# A nanobody against the helices of tubulin-specific chaperone A

A tyrosine flanked by glutamates stands out on one helix of the target, tubulin-specific chaperone A from Leotiomycetes. The binder is a nanobody that meets this helical surface with its three loops, CDR1 to CDR3, and part of its framework.

Target: MAPPTPLAIATSSVNRLIKEEASYHKELSSQEARLAKLQDSTQEDENAEYQLKQERTAIEETRAVFPPLRQRIEDALEKLKDQLEAGQANGASEAEITAATETIENAKLAVSKK

Starting nanobody: QVQLVESGGALVQPGGSLRLSCAASGFTGDFLIARWYRQAPGKEREWVAGIQRLIPTGSYEDSVKGRFTISRDDARNTVYLQMNSLKPEDTAVYYCAALVVDYDSDEDDYDYWGQGTQVTVSS

Predicted complex (target, then binder):
């Protein structure tokens, strides 16, 4: 089939980053649930303290991903907006325009959340 | 189906080196987070090292800092653990765990685990 258009590529790039961000949010939620369970056991021994330290470290590492990931989403979103404008001027298909527009709205929602 | 396979475990003398590999297959996508864990006989499993796609410097448990290096080869969907200056207390089964994203699947990926590879450090 024909190679994907620049608009389709830009749309796909943003959608992949949104999916990546959603996966990190799920991981963070799982980590926070594990931390809560560990905190329900009292600080009785070195092993419990060690497990808490490990889980807190994992949480902080996961949280550290969001600023650079959101920057990548913003950059990809900017490129997508440029490609949408060019595609509209050059007769991009209705399907490509709709997909790009929807992706822009989804990306705005993803970036505005913490 | 996503599969993780560890390899590279061996018997080495103290002071020796090993490189462990964790190869992922069964998906189209990336490692988002990869971690190495180890479990010595009679002990609980402990985290050893981790690496994230967007923050490529590794993180390490205190006892292995300066001796172990985690790295990734995205072209091969493989994560490595270079283990130098090995000590008897590094003896353990080493496990790879990873959060992957599969761009061709609607299913959300969870942490996947390998079966482990045995590292033994003794004379």
């Amino acid at each position: 089939m024909a190679p994907p258009t620049p608009l389709a590529i830009a749309t796909s790039s943003v959608n992949r980053l949104i999916k990546e961000e959603a996966s990190y949010h799920k991981e963070l939620s799982s980590q926070e649930a594990r931390l809560a369970k560990l905190q329900d056991s009292t600080q009785e021994d070195e092993n419990a303290e060690y497990q808490l330290k490990q889980e807190r470290t994992a949480i902080e590492e996961t949280r550290a991903v969001f600023p650079p990931l959101r920057q990548r989403i913003e950059d990809a979103l900017e490129k997508l907006k440029d490609q949408l404008e060019a595609g509209q001027a050059n007769g991009a298909s209705e399907a490509e325009i709709t997909a790009a527009t929807e992706t822009i709205e989804n990306a705005k929602l993803a970036v505005s959340k913490k | 189906q996503v599969q993780l396979v560890e390899s590279g475990g061996a018997l080495v003398q103290p002071g020796g080196s090993l490189r462990l590999s964790c190869a992922a297959s069964g998906f189209t996508g990336d490692f988002l987070i990869a971690r190495w864990y180890r479990q010595a006989p009679g002990k609980e499993r402990e985290w050893v090292a981790g690496i994230q796609r967007l923050i490529p410097t590794g993180s390490y448990e205190d006892s292995v800092k300066g001796r172990f290096t985690i790295s990734r080869d995205d072209a091969r969907n493989t994560v490595y653990l270079q283990m130098n200056s090995l000590k008897p207390e590094d003896t353990a089964v080493y496990y790879c765990a990873a959060l992957v994203v599969d761009y061709d699947s609607d299913e959300d990926d969870y942490d996947y685990w390998g079966q482990g590879t045995q590292v033994t450090v003794s004379s």

Numbering runs sequentially along each chain, not by an antibody scheme. All structures and changes in binding here come from computation, not measurement. Each variant is made from the best design so far, the reference, and its mutations are kept only if it becomes the new reference.

## CDR2 and the polar contacts

Binder Gln52 rests on target Glu61 and hydrogen-bonds to its backbone, while Ile55 touches target Ala64 and Val65. What do Q52F and I55L do together?

They are predicted to improve binding, and this variant becomes the reference. Phe52 lies against target Tyr24, Glu61, Thr62 and Val65, and Leu55 adds Glu61 to the old contacts. A ring bridging helices may be worth more than the lost hydrogen bond, though either mutation could contribute.

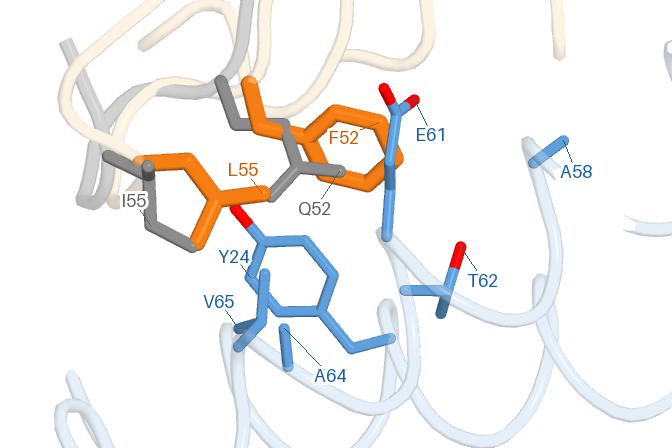
Q52F and I55L, with old side chains in gray, new ones in orange, and target residues including Tyr24, Glu61 and Val65 in blue. Here and below, any dashes link polar atoms that lie close in one sampled model; the text goes by what most predictions agree on, which may be fewer bonds.

Binder Ser59 hydrogen-bonds to target Glu61, and Asp109 to target Ser23. How does a variant with S59Y and D109Y fare?

The pair is predicted to impair binding. Tyr59 leans on Glu61 and Tyr109 on target Lys19 and Ser23, but both hydrogen bonds disappear. Bulk seems a poor substitute for these small polar groups.

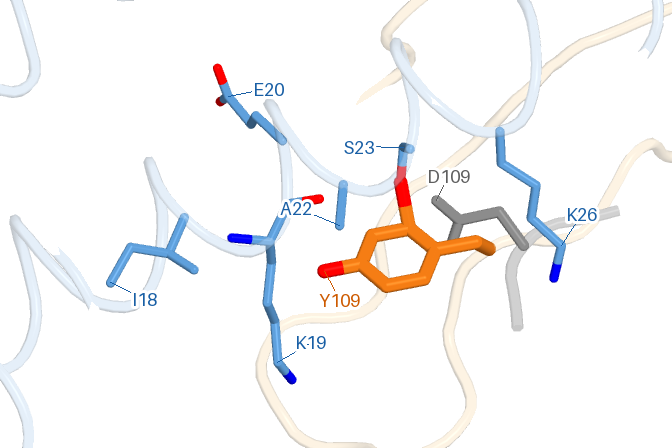
D109Y near target Lys19 and Ser23.

What follows from E107D, which shortens a binder side chain that only grazes target Lys19?

Predicted binding is essentially unchanged, so the reference stays. Asp107 has no lasting target contact, and a salt bridge from binder Asp62 to target Lys53 drops out at little apparent cost.

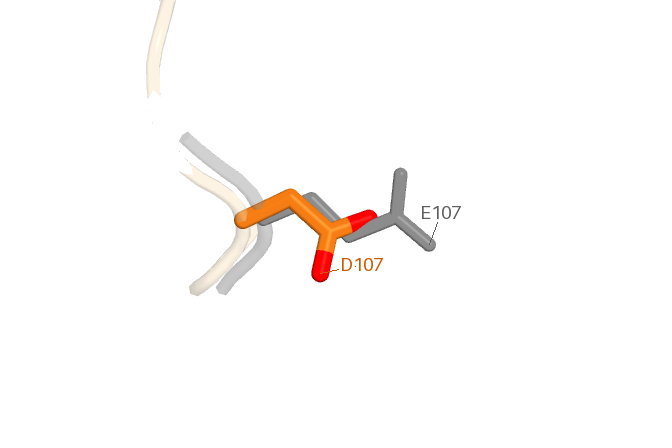
E107D, with no target residue close enough to draw.

Binder Arg35 forms a salt bridge with target Glu27, and Leu55 sits against target Glu61, Ala64 and Val65. What is the effect of R35Y with L55M?

These mutations are predicted to impair binding severely. The nanobody cannot be placed reliably, leaving the new contacts unknown. Removing the positive partner of Glu27 is a plausible cause, but the methionine may share the blame.

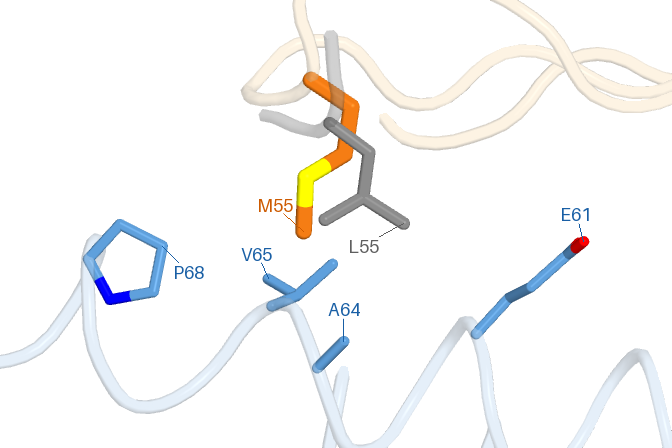
L55M with target Glu61, Ala64, Val65 and Pro68.

## The target helix from Arg16 to Glu27

Binder Tyr103 lies on target Arg16 and hydrogen-bonds to Glu20, while Asp106 brushes target Lys19. What happens with Y103R and D106G?

Binding is predicted to be impaired. Gly106 still skims Lys19, and Arg103 stays against Arg16 but loses the hydrogen bond. Placing two positive charges side by side probably contributes.

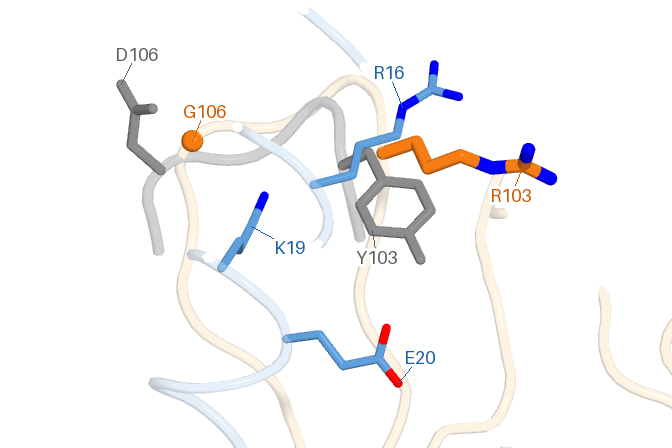
Y103R and D106G beside target Arg16, Lys19 and Glu20.

Binder Leu55 covers target Glu61, Ala64 and Val65, and Leu99 touches target Glu27. How do L55N and L99F compare with these leucines?

They are predicted to impair binding greatly, and no trustworthy bound arrangement emerges. Asparagine may be too polar for the alanine and valine, or phenylalanine too large, but there are no contacts to settle it.

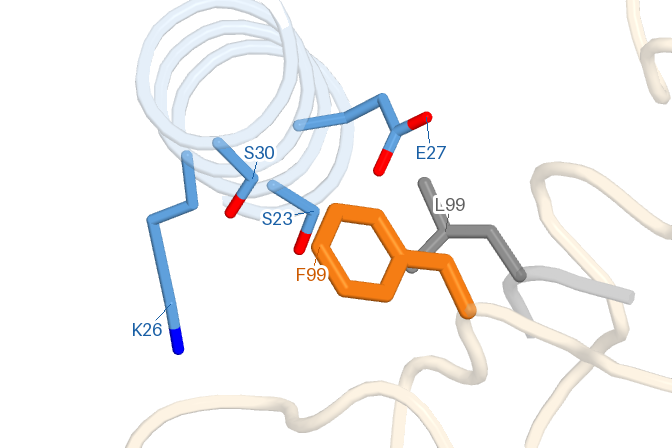
L99F near target Ser23, Lys26 and Glu27.

Binder Leu32 contacts target Glu20 and Tyr24, with a backbone hydrogen bond to the latter, and Asp109 bonds to target Ser23. What comes of L32F plus D109T?

The prediction is sharply impaired binding. Both hydrogen bonds survive and Phe32 also reaches Ser23, so the local contacts explain little. Binder Trp47 moves from target Gln54 to Thr57 and Glu61, suggesting that the whole nanobody shifts.

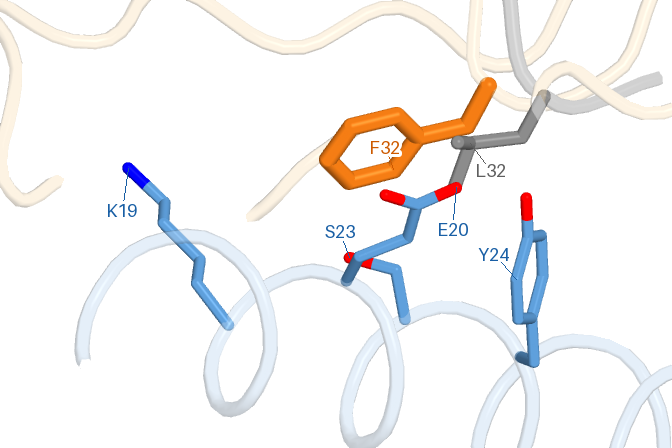
L32F beside target Glu20, Ser23 and Tyr24.

Binder Val101 rests against target Lys19. What does V101Q do on its own?

It is predicted to improve binding and enters the reference. Gln101 hydrogen-bonds to the backbone of target Arg16, while Lys19 gains a backbone hydrogen bond with binder Glu107 and a salt bridge with binder Asp109. This network apparently outweighs the lost Leu32 hydrogen bond and Leu99 contact elsewhere on the binder.

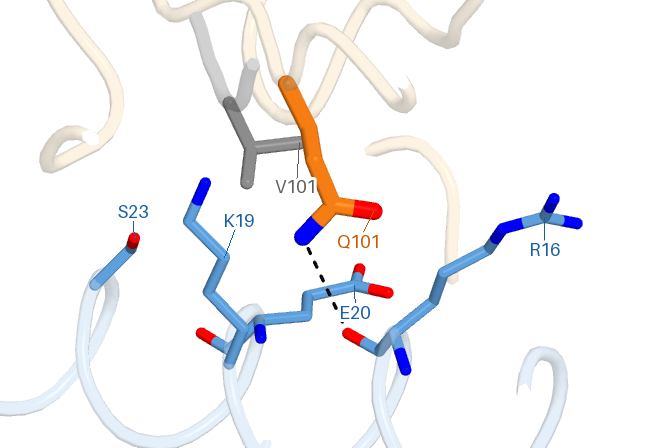
V101Q among target Arg16, Lys19, Glu20 and Ser23.

Binder Asp108 makes a salt bridge with target Lys26. What if D108K reverses its charge?

The reversal is predicted to impair binding. Lys108 finds no stable partner, and the bonds from binder Glu107 and Asp109 to target Lys19 also go. A surface bearing two lysines likely prefers an acid here.

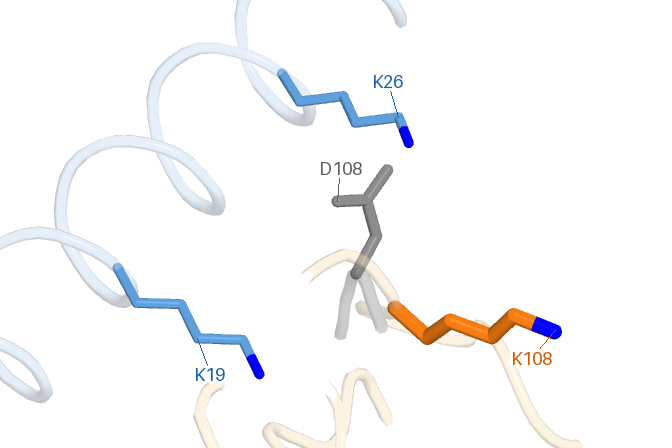
D108K with target Lys19 and Lys26.

Binder Ile33 touches target Tyr24 and Glu27, and Asp109 now links target Lys19 and Ser23. Where do I33Y and D109Y lead?

Together they are predicted to impair binding. Tyr33 hardly meets Glu27, while Tyr109 lies along target Ser23 and Lys26 without the aspartate's salt bridge or hydrogen bond. Either loss could be responsible.

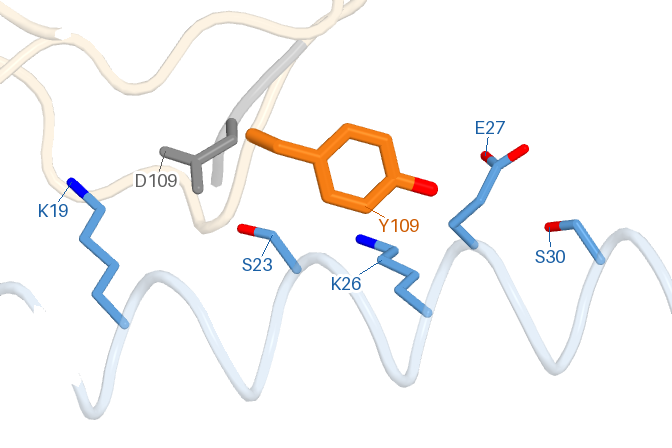
D109Y near target Lys19, Ser23 and Lys26.

Binder Phe52 spans target Tyr24, Glu61, Thr62 and Val65, and Gln101 bonds to the target backbone at Arg16. What results from F52M with Q101L?

Predicted binding is heavily impaired. Met52 loses Tyr24, and Leu101 trades its hydrogen bond for contact with target Lys19 and Glu20. Binder Glu107 and Asp109 also lose their bonds to Lys19, so two regions may weaken at once.

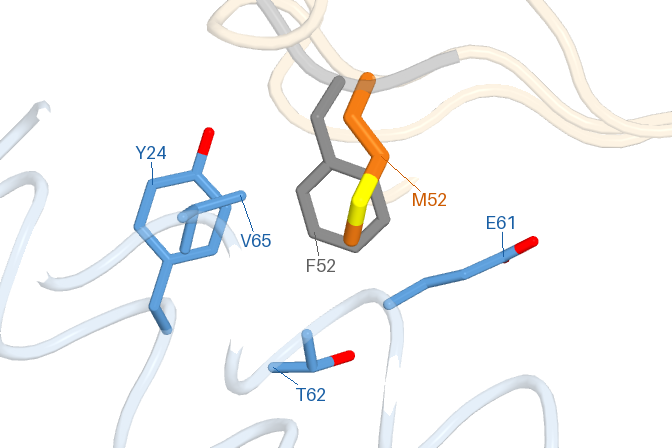
F52M beside target Tyr24, Glu61, Thr62 and Val65.

## The patch between target Tyr24 and Arg72

Binder Phe31 has no persistent target contact, whereas Leu54 meets target Val65, Leu69 and Arg72. How do F31I and L54I fare?

This pair is predicted to improve binding, and both pass into the reference. Ile54 leaves Val65 but adds target Glu20, Tyr24 and Pro68, and binder Leu32 regains its hydrogen bond. Ile31 stays unengaged, making position 54 the likelier source, although an indirect effect of F31I remains possible.

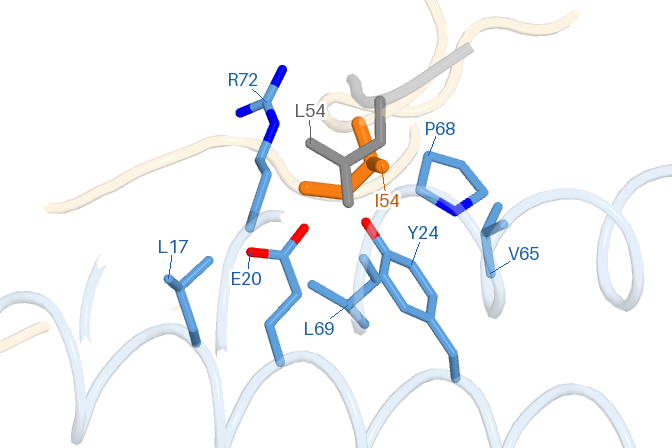
L54I among target Glu20, Tyr24, Pro68, Leu69 and Arg72.

Binder Ile54 now sits among target Glu20, Tyr24, Pro68, Leu69 and Arg72. What does I54E do there?

It is predicted to impair binding. Glu54 forms a salt bridge with Arg72 but also approaches the negative Glu20. That repulsion, plus the cost of putting a charge against nonpolar residues, probably exceeds the gain.

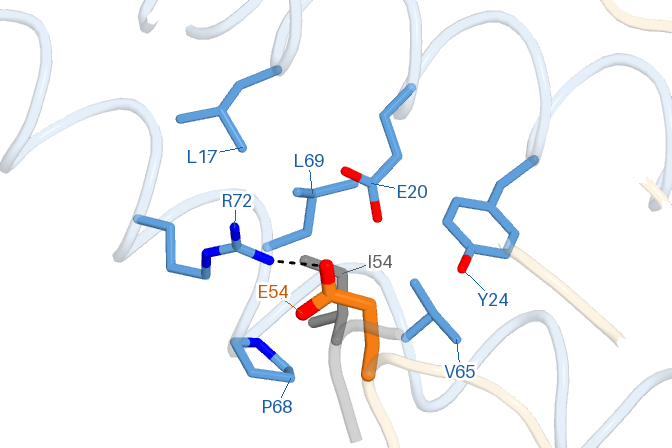
I54E with target Glu20, Tyr24, Leu69 and Arg72.

What happens when F52Q restores the binder's original glutamine in place of the ring touching target Tyr24, Glu61, Thr62 and Val65?

Reverting is predicted to impair binding. Gln52 only skims those residues, and binder Leu32 and Ile54 no longer nestle against Tyr24. This single mutation shows that the phenylalanine matters in itself, perhaps by organizing a hydrophobic cluster around the tyrosine.

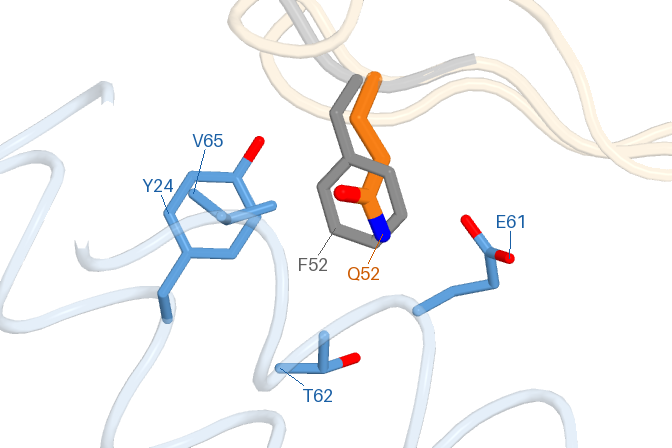
F52Q beside target Tyr24, Glu61, Thr62 and Val65.

## CDR3 and the target's basic residues

Binder Asp102 lightly touches target Lys19, and Tyr103 leans on target Arg16. What is the outcome of D102Y and Y103I?

Impaired binding is predicted. Ile103 keeps the Arg16 contact and Tyr102 makes a backbone hydrogen bond to Lys19. The cost may be indirect, since binder Asp109 loses its salt bridge to that lysine.

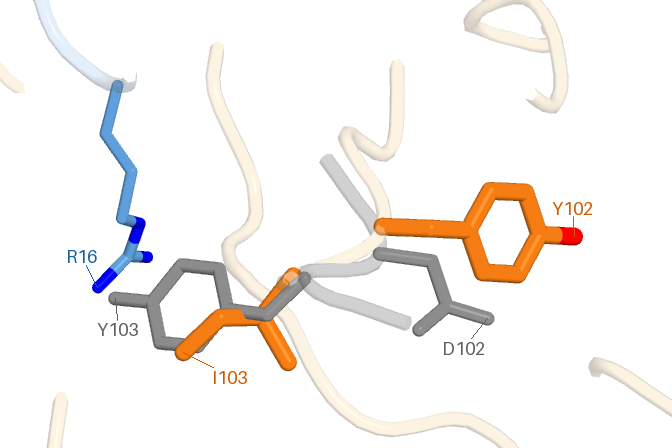
Y103I and D102Y near target Arg16.

Binder Gln101 hydrogen-bonds to the backbone of target Arg16. How does Q101L behave alone?

It is predicted to impair binding. Leu101 touches target Lys19 and Glu20, but its side chain cannot hydrogen-bond, and the links from binder Glu107 and Asp109 to Lys19 vanish again. The amide seems to position this loop in a way that neither valine nor leucine does.

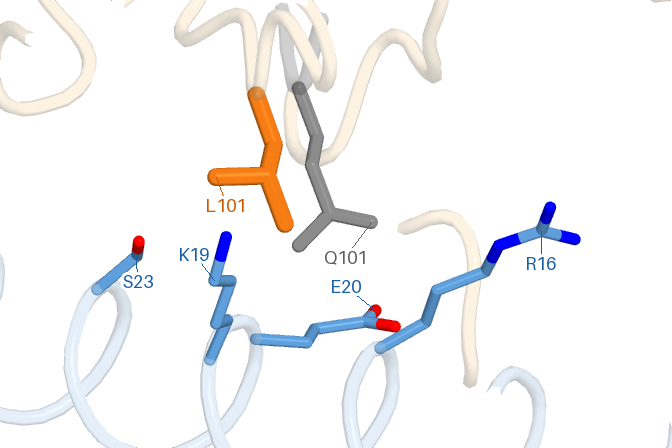
Q101L among target Arg16, Lys19, Glu20 and Ser23.

Binder Arg35 pairs with target Glu27, and Asp108 with target Lys26. What do R35T and D108R bring?

The variant is predicted to have impaired binding. Thr35 has no regular contact with the target, and Arg108 hydrogen-bonds to target Ser23, which probably cannot repay the lost salt bridges.

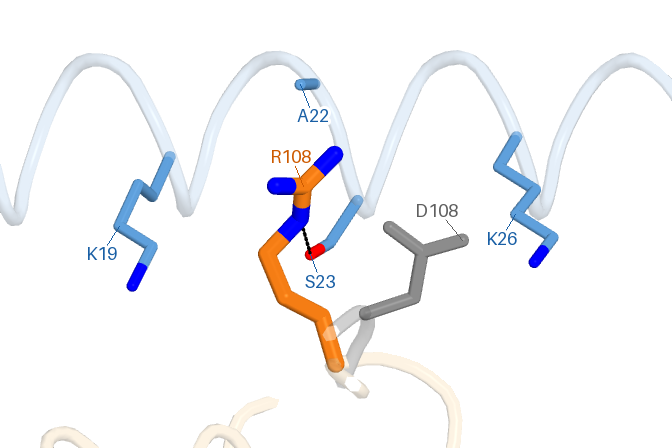
D108R near target Lys19, Ser23 and Lys26.

## The whole interface

The best design overall carries F31I, Q52F, L54I, I55L and V101Q, which together are predicted to improve binding greatly over the start. Its interface is modelled with confidence.

Final nanobody: QVQLVESGGALVQPGGSLRLSCAASGFTGDILIARWYRQAPGKEREWVAGIFRILPTGSYEDSVKGRFTISRDDARNTVYLQMNSLKPEDTAVYYCAALVQDYDSDEDDYDYWGQGTQVTVSS

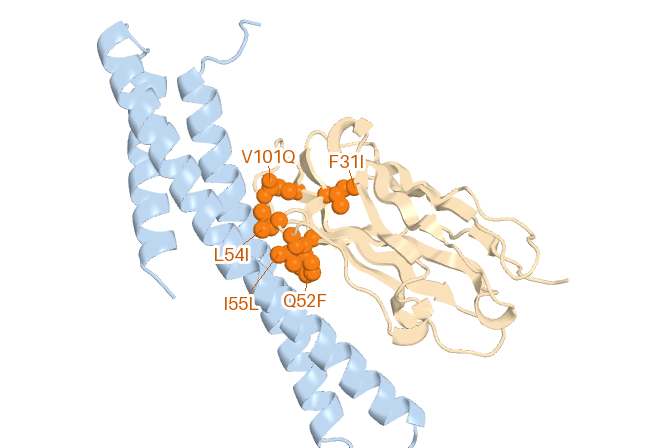
The final complex, with the target in pale blue, the binder in pale orange and side chains that differ from the start as orange spheres.

The predictions favor a hydrophobic cluster around target Tyr24: an aromatic ring at binder position 52 and a branched, uncharged side chain at 54. Binder Leu32, Ile33 and Leu55 extend this surface, though they were varied only in pairs.

Along target Arg16, Lys19 and Lys26, they favor a polar, acidic CDR3, with Gln101 reaching the target backbone and Asp108 and Asp109 pairing with the lysines. Paired mutations also support keeping binder Arg35 opposite target Glu27, Ser59 beside Glu61 and Tyr103 on Arg16, while position 107 accepts either acid.

They disfavor a negative charge at 54, a positive one at 108, a nonpolar side chain at 101, and bulky rings in place of small hydrogen-bonding groups.